User: Which surface of the target does this antibody Fv cover? The target is a BolA family transcriptional regulator from Halomicrobium.

Target: MDTDEIERLIEAGIDGADATVTISHGTAEDDHYAARVVAPAFEGESLVDRHQRVYDALDGHMTTDIHAIEIETYTPGEAD

Starting Fv: VH: EVQLVESGAEVKKPGASVKVSCKASGYEFQLSNMHWVRQAPGQRLEWMGWIFPLRDTEKYSQKFQDRVTITRDTSASTAYMELSSLRSEDTAIYYCAREESPFSDSSSRRRSGGKIYWGQGTLVTVSS VL: QSALTQPASVSGSPGQSITISCTGTSSDVRNLDDVSWFQQHPGKAPKLMLYDVSKAASGVSSRFSGSKSGNTASLTISGLQAEDEADYYCSSEDSNYQSVFGGGTKLTVL

Structure prediction before any mutation:
């Protein structure tokens, strides 16, 4: 799966999100990804809730197109 | 500080099952994989599987997949490993191990990139 | 899963440097970019020393260093001390996304 497609899924599922996705192992066929997600919607949310939003945005693609994804979540203020 | 506290030693007969618990503290339990690894006397470490508590998803070693069940209770921050149909060769120390995922500095590999924290181990003895 | 091979034992004198190797096959272990090293004293749980080839865990002495070349990762202990006498294990993810351990290396400090 293309990293740009994963970014678009996250940004579509989380209002105002800016997602940066890279391949964390080998070639694109490896299906291991890392995502850095910055969103105002994370303000006041626990780390658990933020991560759940990202996984929910990728629902339907986990285990089929995405083997593993490492997630970092930030509010805009935390990202500075 | 990260702490993993496992349940006490157990003595079992062949054919029985054992359920080892691992209570975690000092981190967000739901956001890290919890591994189970065993070590028979004088033997290498053997990976048995992991659970990702947030999504309740598991991966099992092919060797153990027919006999092991890994579960969790998120309200108790506790993972469990149950091994069924015990045999004498299952006598071992059973460890839980938390794989930390780096957050802010991470372009690093998730499964290969985290720090790993170990429980104290649970001795399970299987004898007739 | 025989994915990682370590020497059964190595030895050194106090103050020397020693190196422990961990060799994977290309069919079982992809590239060893994820290799971790654990120290285990008798009767104790393993302790993480290095991860991601060369990154030190918290509180681990700079005497412990790691590298890789091709399909072989290496743990080097400089300034060898008596307390370094232990078993050392490497670990990595295999091509089926399962964690694997090397057979372990017993380090003796003479």

Model: Mainly a helical face. The heavy chain covers target Leu47, Val48, His51, Gln52, Tyr55 and Asp56, with CDR-H3 reaching His25 and Glu72, while the light chain meets target Asp30, His32 and His67. Numbering is sequential along each chain. Every structure and binding effect discussed here is computed rather than measured.

User: The first variant has heavy-chain T57I and R111G, replacing residues with no stable target contact. How does it fare?

Model: It scores above the start and becomes the incumbent, the design that further mutations build on. Ile57 makes no lasting contact, and Gly111 grazes target Glu70. The pose shifts: heavy-chain Arg55 gains a salt bridge to target Asp59, and light-chain Tyr97 trades its hydrogen bond to target Asp30 for packing against Ala68. The benefit may be indirect, and neither mutation can be credited alone.

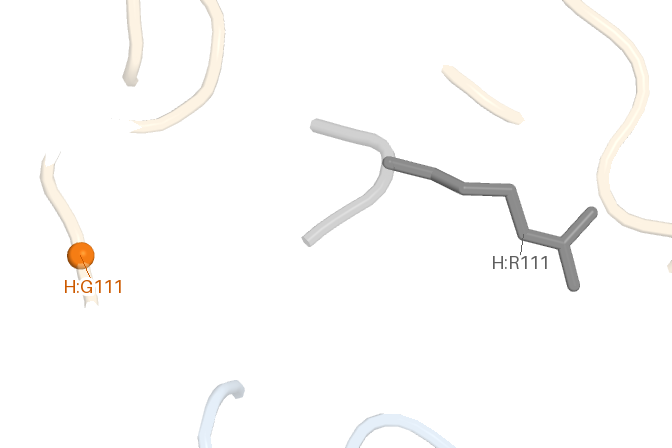
Heavy-chain R111G, with the old binder overlaid on the new pose; old side chains are gray, new ones orange and target residues blue, though none is near enough here. Each close-up shows one of several predicted models, with close polar atoms joined by dashes; some don't hold up in repeat predictions, and the text doesn't count them.

User: What about heavy-chain L31Q and D105L? Leu31, in CDR-H1, rests against target Leu47, Val48 and His51, and Asp105 brushes Leu47.

Model: The calculation strongly disfavors them, and no reliable pose emerges. Polar glutamine probably suits that largely hydrophobic patch poorly, though D105L may contribute.

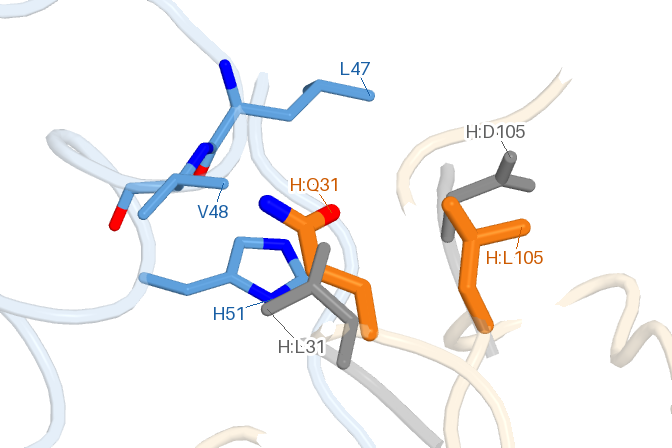
Heavy-chain L31Q and D105L, with target Leu47, Val48 and His51.

User: Next are heavy-chain L54S and light-chain D52L. Leu54, in CDR-H2, lies against target His51, Gln52 and Tyr55; Asp52 has no regular partner.

Model: This variant scores far below the incumbent and cannot be placed with confidence. Serine is plausibly too small and polar to replace leucine's packing on the helix.

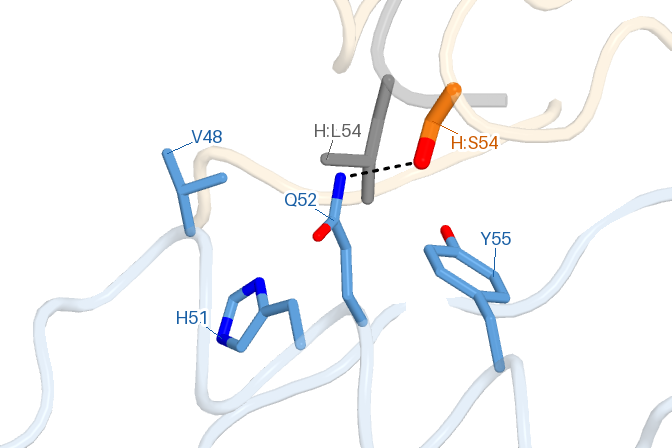
Heavy-chain L54S beside target Val48, His51, Gln52 and Tyr55.

User: And heavy-chain L31H with S106K? Leu31 covers the patch around target Leu47, a residue Ser106 just reaches.

Model: The pair is heavily disfavored, with no dependable pose. Histidine's polar ring may fit the patch badly, although the added lysine clouds the cause.

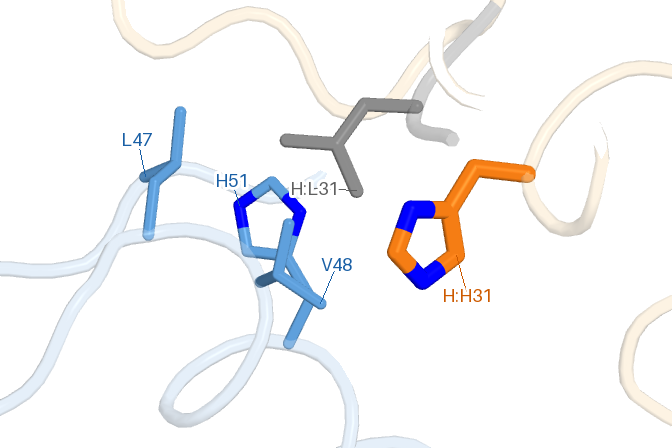
Heavy-chain L31H beside target Leu47, Val48 and His51.

User: Heavy-chain F52L and P102M change residues that lean on target Tyr55 and Glu70, respectively. What happens?

Model: The variant scores about level, so the incumbent stays. Leu52 still meets target Tyr55, suggesting that contact needs no aromatic ring, while Met102 disengages. In the shifted pose, heavy-chain Lys59 reaches target His67, perhaps offsetting lost contacts with target Asp59 and Ala68.

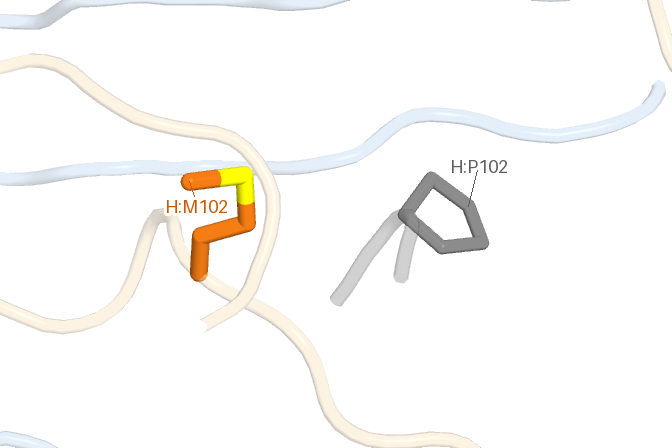
Heavy-chain P102M, with the old binder on the new pose and no target residue in range.

User: How about heavy-chain L31V and S106G? Again, Leu31 sits on the target's Leu47 patch and Ser106 at its edge.

Model: They score far below the incumbent. Val31 keeps leucine's partners and Gly106 has none, but the pose moves, and heavy-chain Leu54 and Arg55 lose their hold on target Gln52, with Arg55 also losing Asp56. The shorter valine might pull CDR-H2 out of register, or glycine might loosen CDR-H3.

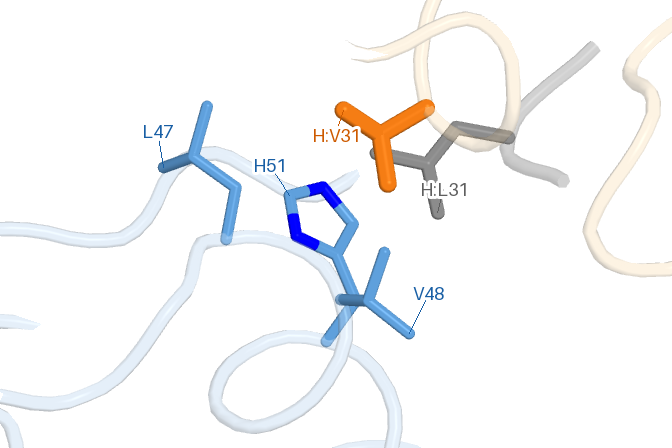
Heavy-chain L31V beside target Leu47, Val48 and His51.

User: What of heavy-chain E28G and G111H? The old residues only skim target Val48 and Glu70, respectively.

Model: The calculation disfavors this variant by a wide margin. Neither new residue holds a contact, and as the pose shifts, light-chain Tyr97 swaps target Ala68 for Asp30 again. These small changes do not explain so large a drop.

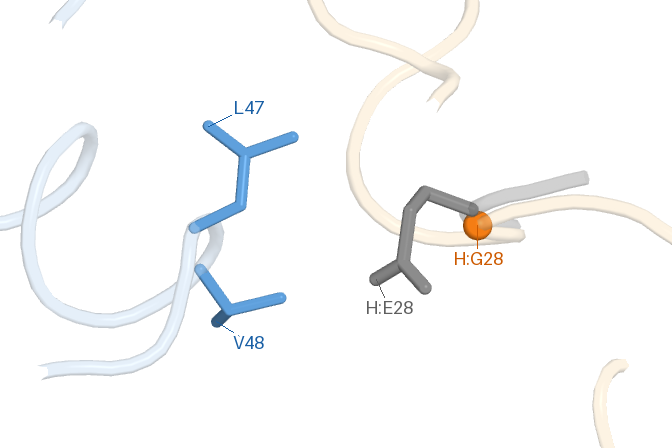
Heavy-chain E28G beside target Leu47 and Val48.

User: Now take heavy-chain P102G and light-chain D52A. Pro102, in CDR-H3, presses on target Glu70, while Asp52 is unengaged.

Model: The calculation favors this pair, making it the incumbent. Gly102 lightly touches target Tyr55, Ile69 and Glu70, and Ala52 grazes target Gly26. The pose adjusts so that heavy-chain Phe103 packs against target Met62 and Thr63 and forms a backbone-to-backbone hydrogen bond with Ile69, while light-chain Tyr97 leaves target His32 and Ala68. Removing proline's rigid ring may let the loop lie along the target strand, though P102G is not tested alone.

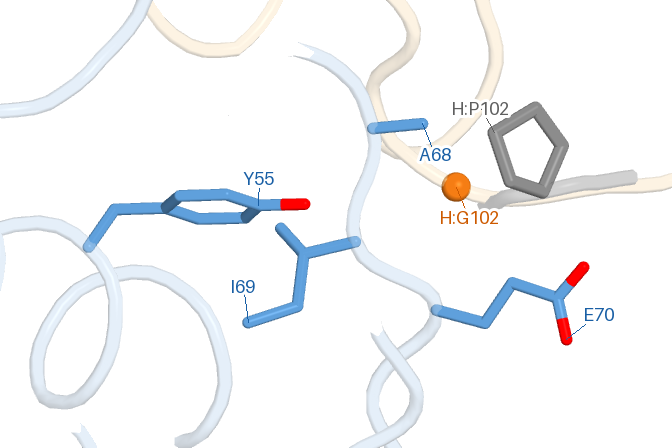
Heavy-chain P102G beside target Tyr55, Ala68, Ile69 and Glu70.

User: What do heavy-chain F52L and light-chain Y97G do? Phe52 contacts target Tyr55, and Tyr97 contacts target His67.

Model: They score far below the incumbent. Leu52 retains its partner, Gly97 has none, and a shift takes heavy-chain Phe103 off target Thr63. Since an earlier variant tolerates F52L, losing the tyrosine is the likelier cause, although the backgrounds differ.

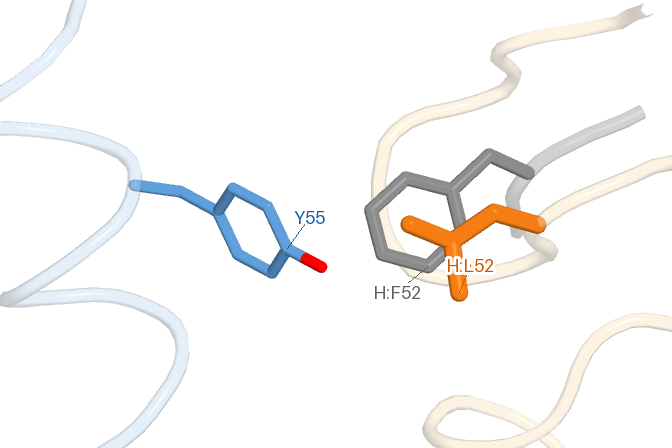
Heavy-chain F52L beside target Tyr55.

User: Consider heavy-chain D105N and S106F. Asp105 packs against target Thr63 and His67 and hydrogen-bonds to the latter; Ser106 skims target His32 and His67.

Model: The calculation has no real preference, and the incumbent stands. Asn105 merely brushes target Ala68, and Phe106 finds no partner. The pose shifts, shedding other CDR-H3 contacts, but the light chain picks up target Gly26, Asp31 and His32, which may compensate.

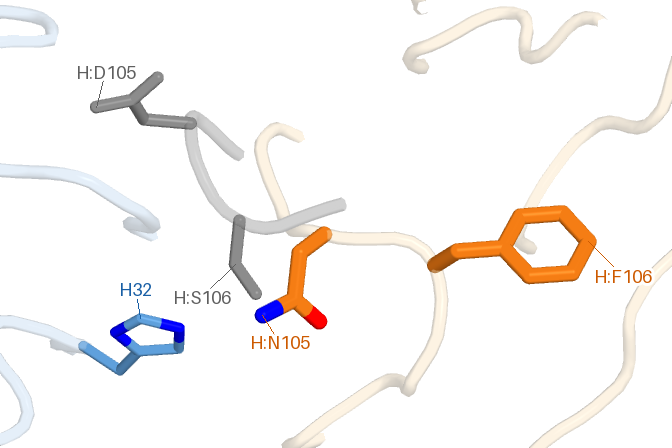
Heavy-chain D105N and S106F with target His32, the old binder overlaid on the new pose.

User: And heavy-chain L54N with I57V? Leu54 covers target His51, Gln52 and Tyr55, and Ile57 just reaches target Thr63.

Model: This variant is strongly disfavored and lacks a trustworthy pose. Asparagine is close to leucine in size, which suggests that position 54 needs hydrophobic character as well as bulk.

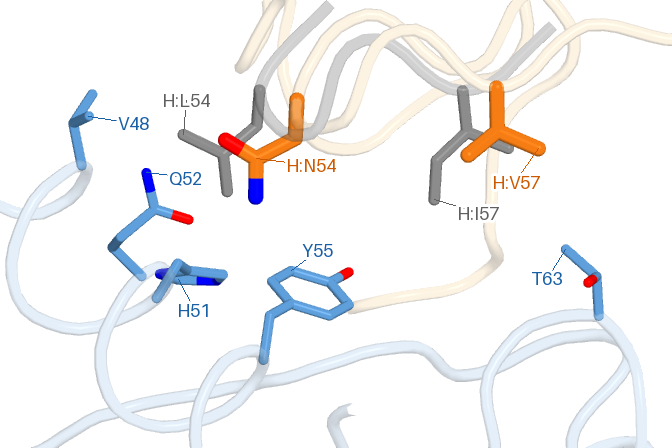
Heavy-chain L54N and I57V overlaid on the earlier pose, with target Val48, His51, Gln52, Tyr55 and Thr63.

User: Next come heavy-chain R55S and D105E. Arg55 hydrogen-bonds to target Gln52, lies on Tyr55 and forms salt bridges with Asp56 and Asp59. Asp105 holds target Thr63 and His67.

Model: Together they score far below the incumbent. The Fv adopts a different pose, with Ser55 disengaged and Glu105 grazing target Leu47. Serine has neither the reach nor the charge for the target's aspartates, which probably explains much of the drop.

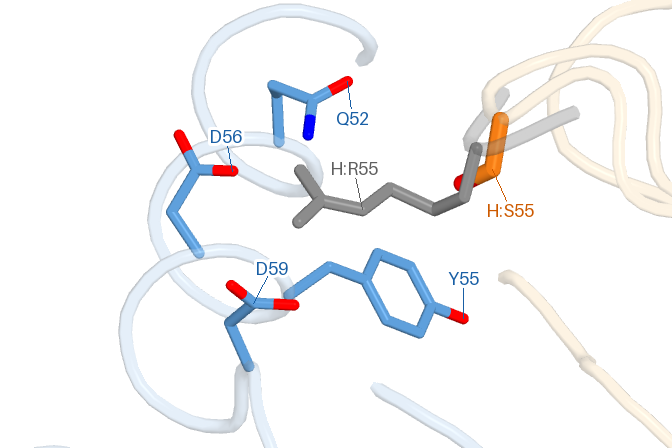
Heavy-chain R55S beside target Gln52, Tyr55, Asp56 and Asp59.

User: What if heavy-chain L31Q comes with light-chain D33L? Leu31 contacts target Leu47, Val48 and His51, and Asp33 contacts target Ala28.

Model: The calculation sharply disfavors it and settles on no convincing pose. L31Q gives this result with different companions, strengthening the suspicion that glutamine is responsible.

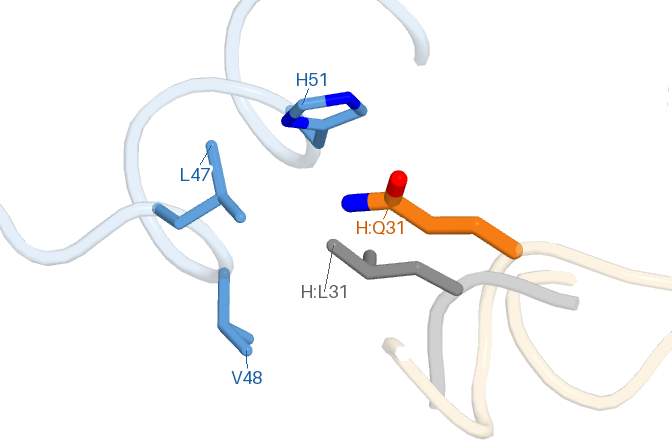
Heavy-chain L31Q overlaid on the earlier pose, with target Leu47, Val48 and His51.

User: How do heavy-chain L54I and light-chain A52D fare? Leu54 rests on target His51, Gln52 and Tyr55, and Ala52 brushes target Gly26.

Model: The variant scores above the incumbent and replaces it. Ile54 keeps leucine's partners and adds target Val48, while the restored light-chain Asp52 has no stable contact. Heavy-chain Gly102 gains a backbone hydrogen bond to target Glu70, and light-chain Arg30 a salt bridge to target Asp30. Isoleucine's branching may fit the helix better, though the reversion could also matter.

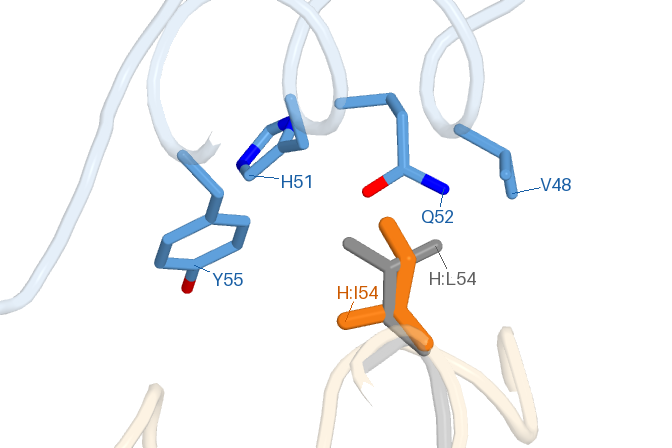
Heavy-chain L54I beside target Val48, His51, Gln52 and Tyr55.

User: What about light-chain E93R and Y97F? Neither old residue now contacts the target consistently.

Model: They are strongly disfavored. Arg93 stays unengaged and Phe97 grazes target His32. In a shifted pose, heavy-chain Arg110 reaches target Glu70, but the heavy chain loses hydrogen bonds to target Gln52 and Glu70, and its Phe103 leaves target Tyr55. The charge reversal may disturb the loops indirectly.

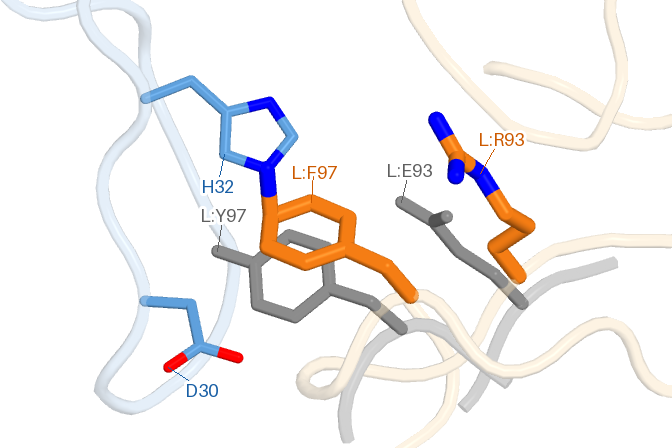
Light-chain E93R and Y97F with target Asp30 and His32, the old binder overlaid on the new pose.

User: And light-chain Y97F with heavy-chain S112A, also at positions without stable contacts?

Model: That scores roughly even with the incumbent, which is kept. Neither new residue engages, and heavy-chain Phe103 and Arg110 lose contacts with target Tyr55 and Asp30, respectively. Y97F appears tolerable, pointing to E93R as the previous variant's problem.

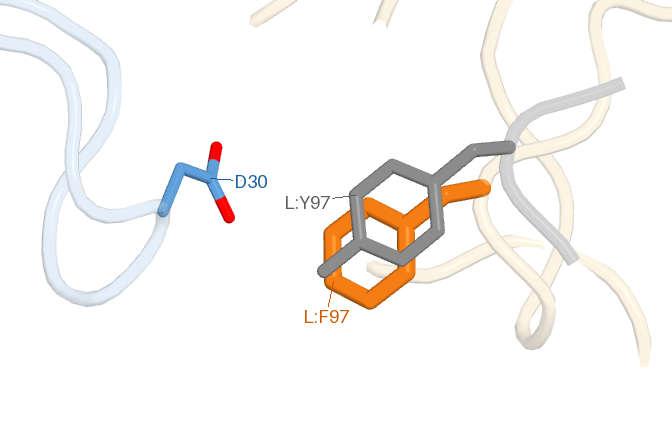
Light-chain Y97F beside target Asp30.

User: What happens with heavy-chain L31W and S104L? Leu31 lies against target Leu47 and His51, and Ser104 skims target His67 and Ala68.

Model: The variant scores far below the incumbent, with no reliable placement. Tryptophan may be too bulky for the patch, or leucine may crowd CDR-H3 against the strand.

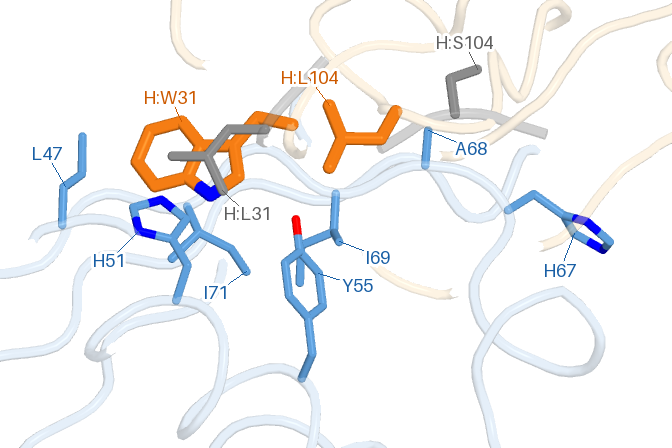
Heavy-chain L31W and S104L overlaid on the earlier pose, with target residues including Leu47, His51, His67 and Ala68.

User: How about heavy-chain I54P and S104N? Ile54 spans target Val48, His51, Gln52 and Tyr55, while Ser104 lightly meets target His67 and Ala68.

Model: The calculation heavily disfavors them. Pro54 keeps target Tyr55 and makes a backbone hydrogen bond to Gln52, but gives up the other packing, and Asn104 has no partner. Heavy-chain Gly102 and Arg110 also lose contacts with target Glu70 and His25, respectively. Proline probably covers too little of the helix.

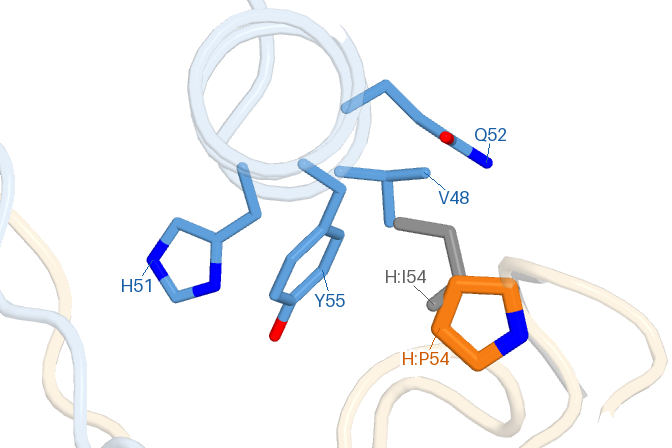
Heavy-chain I54P beside target Val48, His51, Gln52 and Tyr55.

User: Which design comes out on top, and what does this target want?

Model: The last incumbent scores far above the start and has a confidently predicted interface. It carries heavy-chain L54I, T57I, P102G and R111G, with the original light chain.

Final Fv: VH: EVQLVESGAEVKKPGASVKVSCKASGYEFQLSNMHWVRQAPGQRLEWMGWIFPIRDIEKYSQKFQDRVTITRDTSASTAYMELSSLRSEDTAIYYCAREESGFSDSSSRRGSGGKIYWGQGTLVTVSS VL: QSALTQPASVSGSPGQSITISCTGTSSDVRNLDDVSWFQQHPGKAPKLMLYDVSKAASGVSSRFSGSKSGNTASLTISGLQAEDEADYYCSSEDSNYQSVFGGGTKLTVL

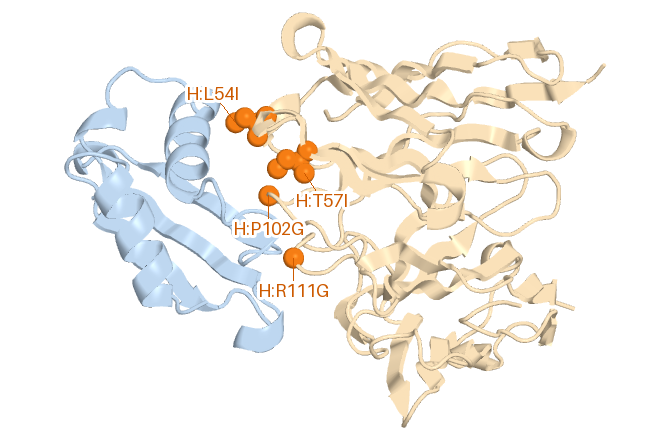
The final complex, with the target pale blue, the binder pale orange and side chains that differ from the start as orange spheres.

On the target's helical face, the predictions favor medium-sized hydrophobic side chains: heavy-chain Leu31 on target Leu47 and His51, and heavy-chain Ile54, or leucine, across target His51, Gln52 and Tyr55. Heavy-chain position 52 reaches target Tyr55 with either phenylalanine or leucine, while heavy-chain Arg55 supplies a long, positive side chain for target Asp56 and Asp59.

Along the strand, they favor a pliable CDR-H3, with heavy-chain Gly102 and Phe103 hydrogen-bonding through their backbones to target Glu70 and Ile69, and the phenyl ring packed among target Tyr55, Met62, Thr63 and Ile69. Heavy-chain Asp105 holds target His67 but seems replaceable by asparagine. Heavy-chain Arg110 and light-chain Arg30 complement target Asp30.

The predictions disfavor variants with polar, shorter or much larger residues at heavy-chain 31, polar residues or proline at heavy-chain 54, serine at heavy-chain 55, arginine at light-chain 93 or glycine at light-chain 97. Because the mutations all come in pairs, each of these preferences remains an inference.